The starting design was a 63-residue minibinder that laid two helices and an N-terminal loop against a bacterial methylated-DNA--[protein]-cysteine S-methyltransferase, a DNA repair protein. Every statement about binding here derives from a computed assessment of a modelled structure, and nothing was measured.

Target sequence: MLKVSSQLNQYFEGVRQTFDLKVDLNMSTFFINTLEEVKKIPYGSTMSYKDIANNIKSPKGYRAVANANARNPIPIIIPCHRVIKSNGELGGYGGGSILKNKLIEFEKDT

Starting design: SEIYTIEQTLRSIIDAAQPIVNELKRQRAKAGGARAAAISDHIDLLKMFRQDFIRYLAINLAQ

Co-folded model of the target and the binder:
């Protein structure tokens, strides 16, 4: 409980770039594999849905990747905001595209 | 190390949100210009996420 809140505080203060939290997602293997790959995207960087699909060895599954990314139950901690379309468009996000853009810009500026 | 459930994680964030906002407001009061504006964006982000996490719990864990 304190570990989650302290790491989140550090993130919004701009002094934390990665989270050291173990969360039991209780999701399908495909969703877990997708979100674990998303978790590897460096702070301030983005990857495409196609990149993630390739990295989990499901190169034709980029739409399924997008669905899994949008269903991420713990945004920020698993950085689903860092996954965008190959053309640079934002795609879907649980909190809406405005919030996704603000997080991308926040990370670029710090 | 400790393994958290989704519910534990979201409730911890929800409970911590206001103290974090209060600290950011204190930092904003001491900052100027662009840093103060950036802190205001951080406050807005956290408030929006708190609302999403509450909605997620209500929809997915209140069954």
């Amino acid at each position: 409980m304190l570990k989650v809140s302290s790491q989140l505080n550090q993130y919004f203060e701009g002094v934390r770039q990665t989270f050291d939290l173990k969360v039991d997602l209780n999701m399908s293997t495909f969703f877990i594999n997708t979100l674990e790959e998303v978790k590897k995207i460096p702070y301030g960087s983005t990857m495409s849905y196609k990149d993630i699909a390739n990295n989990i060895k499901s190169p034709k599954g980029y739409r399924a990747v997008a669905n899994a990314n949008a269903r991420n139950p713990i945004p920020i901690i698993i950085p689903c905001h860092r996954v965008i379309k190959s053309n640079g468009e934002l795609g879907g996000y649980g909190g809406g595209s405005i919030l996704k853009n603000k997080l991308i810009e926040f990370e670029k500026d710090t | 190390s400790e393994i958290y459930t989704i519910e534990q994680t979201l409730r911890s964030i929800i409970d911590a949100a206001q103290p974090i906002v209060n600290e950011l407001k204190r930092q904003r009061a001491k900052a100027g210009g662009a840093r103060a504006a950036a802190i205001s964006d951080h406050i807005d982000l956290l408030k929006m996420f708190r609302q999403d996490f509450i909605r997620y719990l209500a929809i997915n864990l209140a069954q």

In the binder's loop, Tyr4 formed backbone hydrogen bonds with target Lys22 and Asp24. The first helix ran past target Pro73, Ile74, Val4 and Leu8, while the second covered target Phe12, Pro75, Ile76 and the helical face bearing Leu99, Lys102 and Phe106. Each mutant was built on, and compared with, the best design so far, termed the baseline.

The I13M mutation made predicted binding far stronger. Ile13, in the binder's first helix, had rested against target Leu8; methionine kept that contact and also reached Ile77. Its longer, unbranched side chain probably fitted this hydrophobic patch better, and the mutant became the baseline.

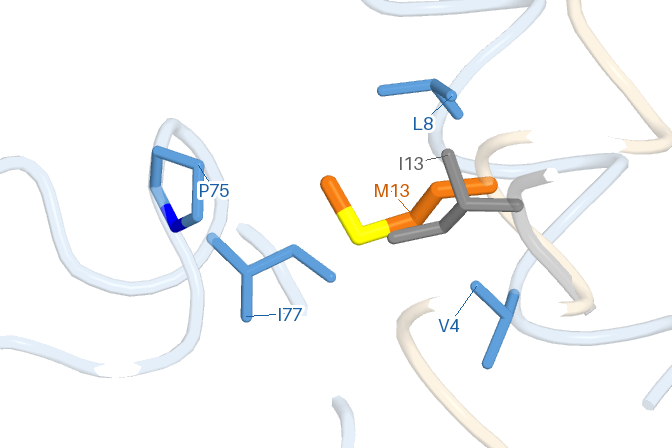
I13M with target Val4, Leu8, Pro75 and Ile77, showing the old side chain in gray, the new one in orange and target residues in blue. The close-ups each come from a single predicted structure, whose polar contacts are dashed; some don't hold up in repeat predictions, and the text doesn't count them.

L10Y, one turn earlier, was expected to reduce affinity sharply and was discarded. Leucine had lain against target Ile74, and tyrosine added both packing and a backbone hydrogen bond at target Pro73. However, binder Asp52, Phe53 and Tyr56 all lost contacts, suggesting that the bulky ring disturbed the seating of the second helix.

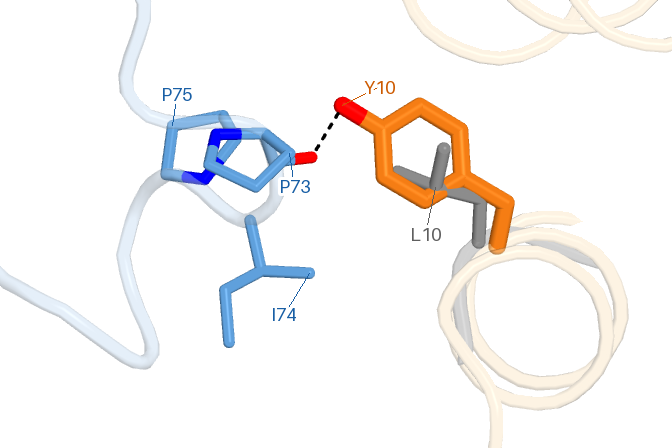
L10Y beside target Pro73, Ile74 and Pro75.

In the second helix, M48F underperformed in silico. Methionine had spanned target Leu99 and Lys102, whereas phenylalanine kept Leu99 but exchanged Lys102 for Gly94 and Gly95. A flexible chain may follow this helical surface better than a rigid ring, and the binder kept Met48.

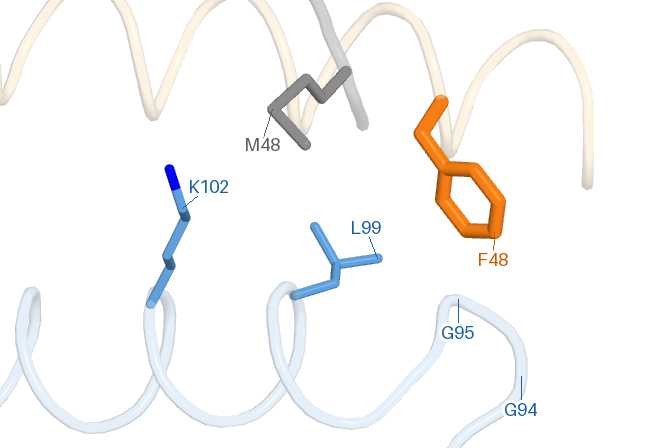
M48F with target Gly94, Gly95, Leu99 and Lys102.

Q27R left predicted binding essentially unchanged and was not retained. The first-helix glutamine had only grazed target Glu13, while arginine formed a salt bridge with it. Ion pairs near solvent often do little more than repay the cost of desolvation, as may have happened here.

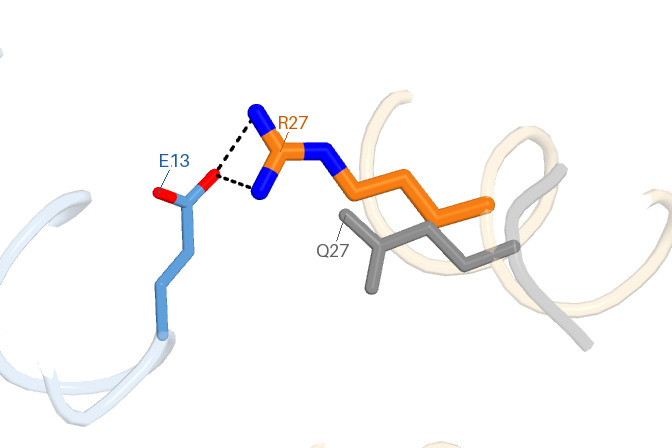
Q27R and target Glu13.

The second-helix mutation Y56R was predicted to improve binding. Tyrosine had contacted target Pro73, Pro75 and Gly94; arginine gave up Pro73 and hydrogen-bonded to the backbone of target Asn72. A more polar side chain may suit these loops, although the gain could not be assigned to that bond alone. Arg56 joined Met13 in the baseline.

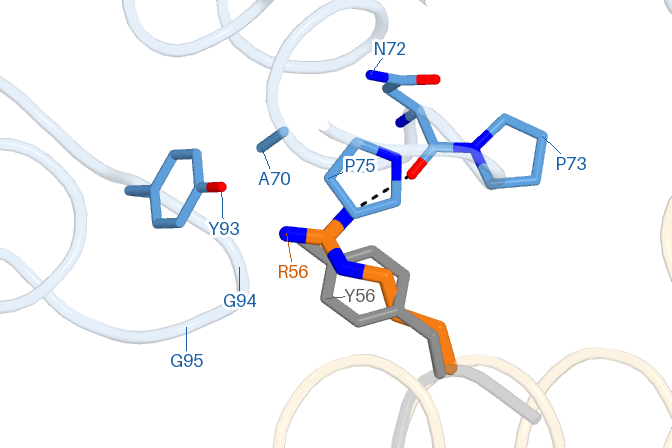
Y56R among target Asn72, Pro73, Pro75 and Gly94.

The double mutant S1D+L45G performed much like the baseline in silico and was set aside. At the binder's N-terminus, Asp1 formed a salt bridge with target Lys22. In the second helix, Gly45 lost most of leucine's contact with target Lys102, which now paired with binder Asp41. Electrostatic gains may have offset lost packing, but neither mutation was examined alone.

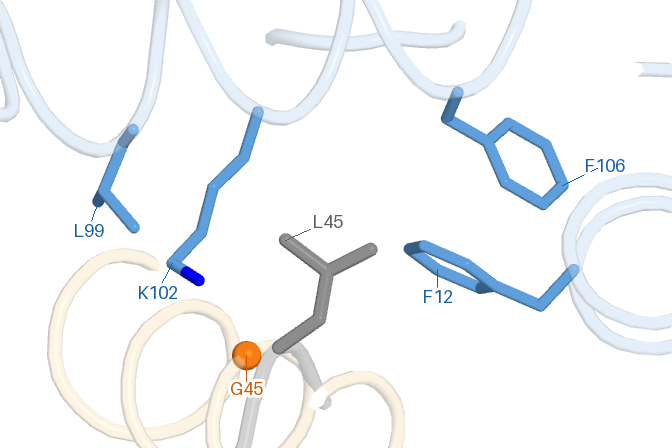
L45G with target Phe12, Leu99, Lys102 and Phe106.

I6V+D52E had no appreciable effect on expected affinity. Valine preserved the first helix's contacts with target Leu25 and Pro73. In the second helix, glutamate stayed against target Leu99, as aspartate had, and added a hydrogen bond to the backbone of target Gly95. The pair brought no net benefit despite that bond, and neither mutation was kept.

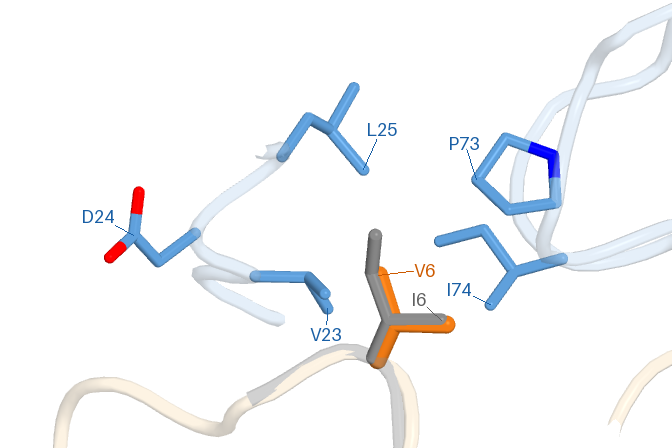
I6V near target Leu25, Pro73 and Ile74.

With A16Q, predicted binding was weaker, so the baseline stood. Both alanine and glutamine sat against target Ser5, but binder Ser12, one turn away in the first helix, lost a hydrogen bond to that residue. The larger side chain may have shifted the local fit, though the contacts offered no firm explanation.

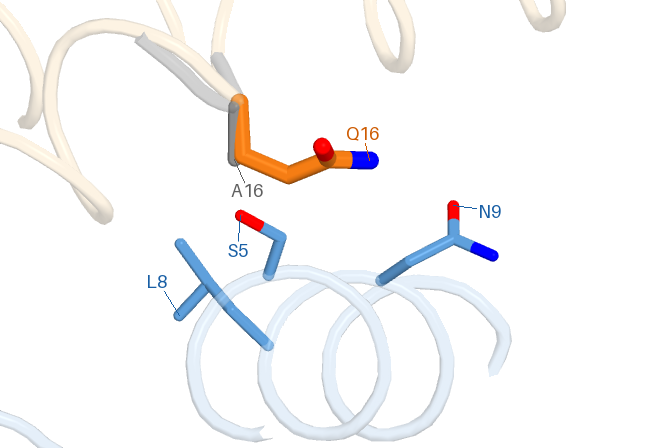
A16Q facing target Ser5, Leu8 and Asn9.

Q8V was neutral in silico and was not adopted. The first-helix glutamine had leaned on target Met1, whereas valine made no persistent contact, implying that this peripheral interaction contributed little.

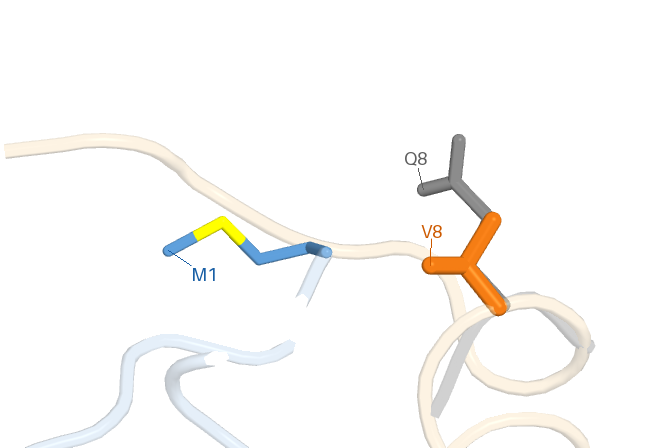
Q8V and target Met1.

F53S was expected to enhance affinity and entered the baseline. The second-helix phenylalanine had touched target Leu8, Pro75 and Ile76, and serine maintained none of these contacts. Elsewhere on that helix, however, His42 gained packing against target Phe12 and Phe106, as did binder Leu45 against Phe12, while the first helix lost some contacts. Removing the ring plausibly let the second helix settle more favorably.

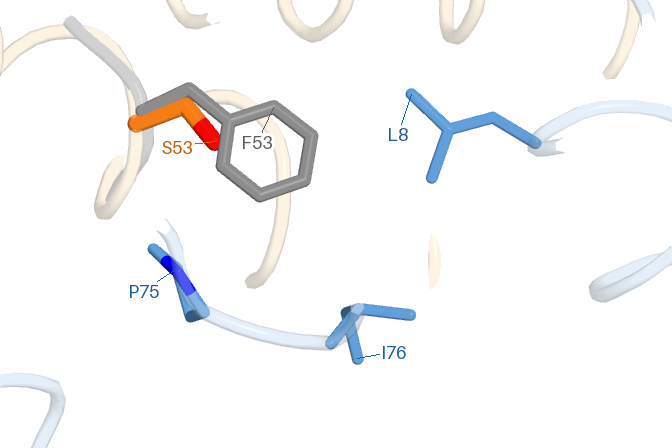
F53S with target Leu8, Pro75 and Ile76.

One turn away, F49Y made little difference to predicted binding. Either ring lay against target Phe12 and Ile76, and the added hydroxyl found no hydrogen-bonding partner on the target. The binder retained Phe49.

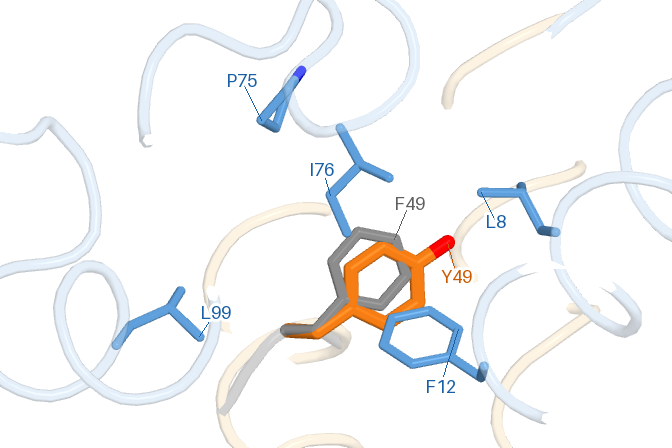
F49Y among target Leu8, Phe12, Pro75, Ile76 and Leu99.

The I6T mutant roughly matched the baseline in silico and did not replace it. Threonine contacted target Leu25 and Pro73 just as isoleucine and valine had. All three are beta-branched, so shape may have mattered more here than hydrophobicity.

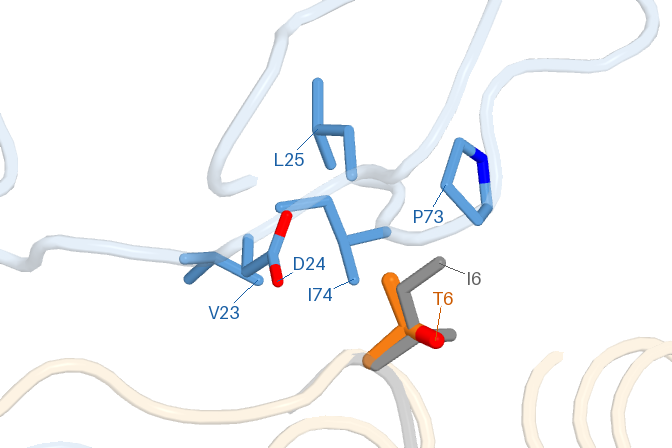
I6T near target Leu25, Pro73 and Ile74.

Q8I was predicted neither to improve nor to impair binding, and was dropped. Isoleucine lost the contact with target Met1 and only brushed Leu2, consistent with the minor role this position had shown with valine.

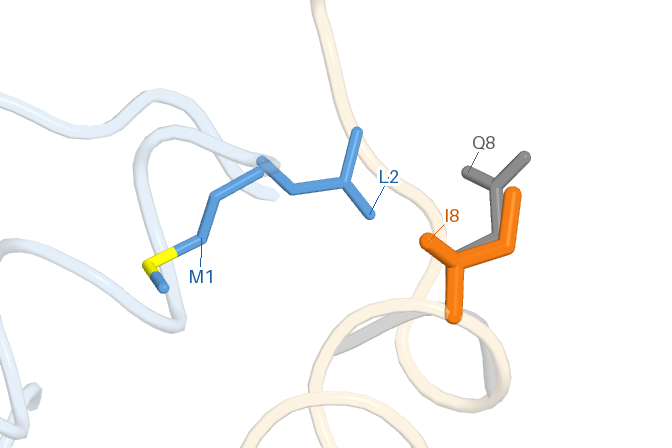
Q8I beside target Met1 and Leu2.

After R56H, expected affinity remained about the same. Histidine stayed against target Pro75 without the hydrogen bond to Asn72, while binder Leu10 and Met13 gained hydrophobic contacts. The bond was therefore probably either dispensable or compensated for. Arginine remained in the baseline.

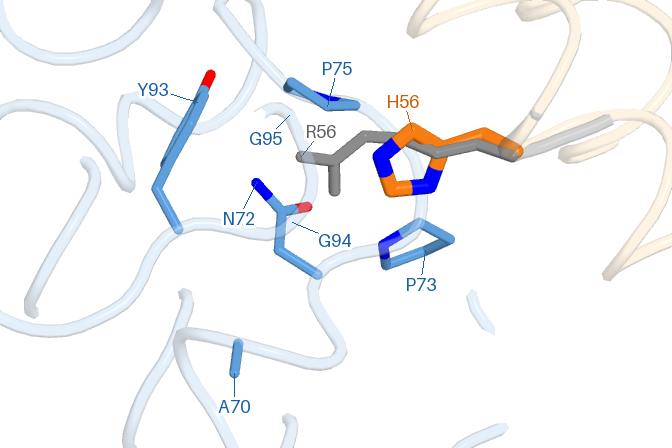
R56H among target Asn72, Pro73, Pro75 and Gly94.

In the binder's loop, T5R produced no clear change in predicted binding and was not carried forward. Threonine and arginine alike only skimmed target Val23, leaving the new charge without a partner on the target.

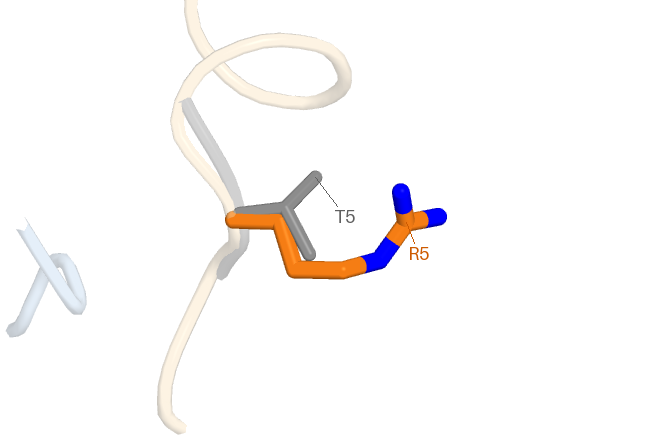
T5R, with no target residue close enough to be drawn.

A16Q+L46V outperformed the baseline in silico, and both mutations were kept. Where alanine had met only target Ser5, Gln16 also reached target Leu8, and in the second helix Val46 preserved leucine's contact with target Phe12. Binder Ile20 and Phe49 also closed onto Leu8, and binder Met13 regained target Ile77. Because A16Q alone had been unfavorable on an earlier baseline, the gain may have come from L46V, from the combination, or from glutamine fitting differently once F53S was present.

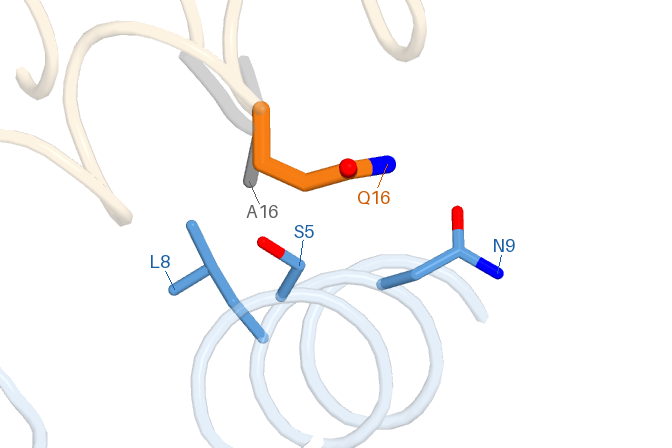
A16Q in the double mutant, with target Ser5, Leu8 and Asn9.

Predicted binding held steady with I3E, which was not retained. Like isoleucine, the loop glutamate lay along target Lys22 and Asp24. Its charge came close to that of Asp24 without evident penalty, perhaps because solvent or the nearby lysine softened the repulsion.

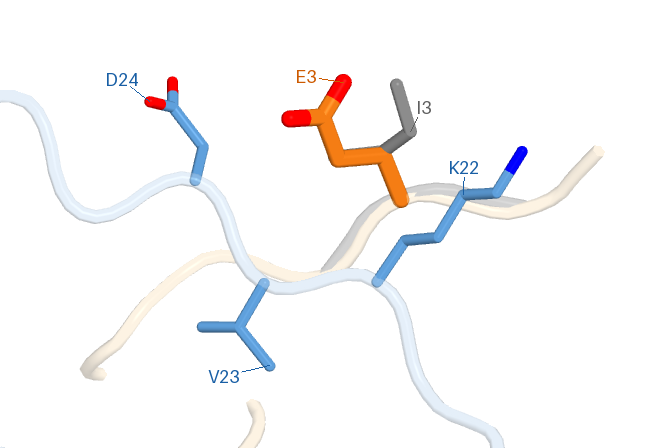
I3E alongside target Lys22, Val23 and Asp24.

L10A+S12A was about level with the baseline in silico and was not adopted. Binder Ala10 lost most of leucine's packing against target Ile74, and binder Ala12 kept target Val4 but lacked serine's hydrogen bonds to Met1 and Ser5. New contacts from Thr9 and Met13 on the same binder helix may have compensated. In this pairing, position 10 tolerated a small side chain far better than it had tolerated tyrosine.

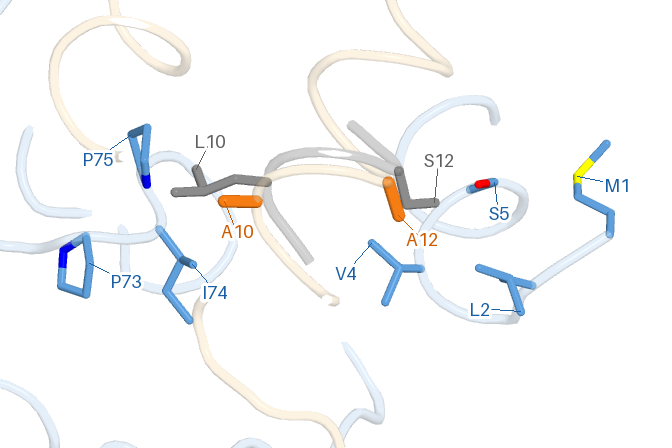
L10A+S12A with target Met1, Val4, Ser5, Pro73 and Ile74.

The best design overall was I13M+A16Q+L46V+F53S+Y56R. Its predicted binding was far stronger than that of the starting design, and its interface was modelled with confidence.

Final design: SEIYTIEQTLRSMIDQAQPIVNELKRQRAKAGGARAAAISDHIDLVKMFRQDSIRRLAINLAQ

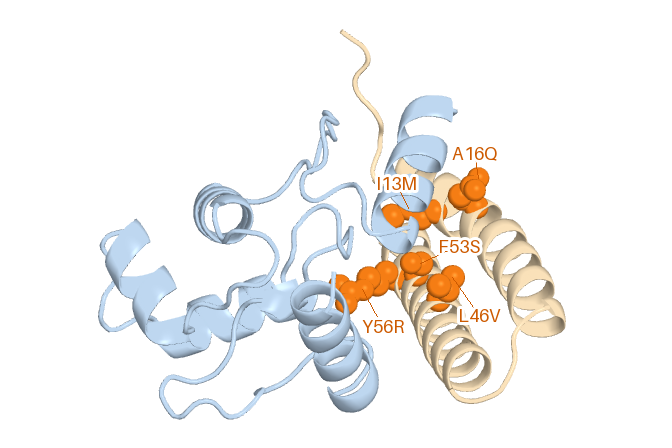
The final complex, with the target in pale blue, the binder in pale orange and the side chains that differ from the start as orange spheres.

Taken together, the predictions favored a binder that covered the hydrophobic surface formed by target Leu8, Phe12 and Pro73 to Ile77 without crowding it. On the binder, this meant a flexible methionine at position 13, an aromatic ring at 49, and methionine rather than phenylalanine at 48, against target Leu99 and Lys102. Binder Ile20, His42, Leu45 and Val46 surrounded target Phe12, with Gln16 favored only in the design that also carried Val46 and Ser53. At the margins, binder Tyr4 paired with the target backbone, position 6 accepted any beta-branched residue, and arginine or histidine served at 56. The predictions disfavored the large aromatic residues examined at binder positions 10, 48, 53 and 56, and mutants that added peripheral salt bridges showed no net gain.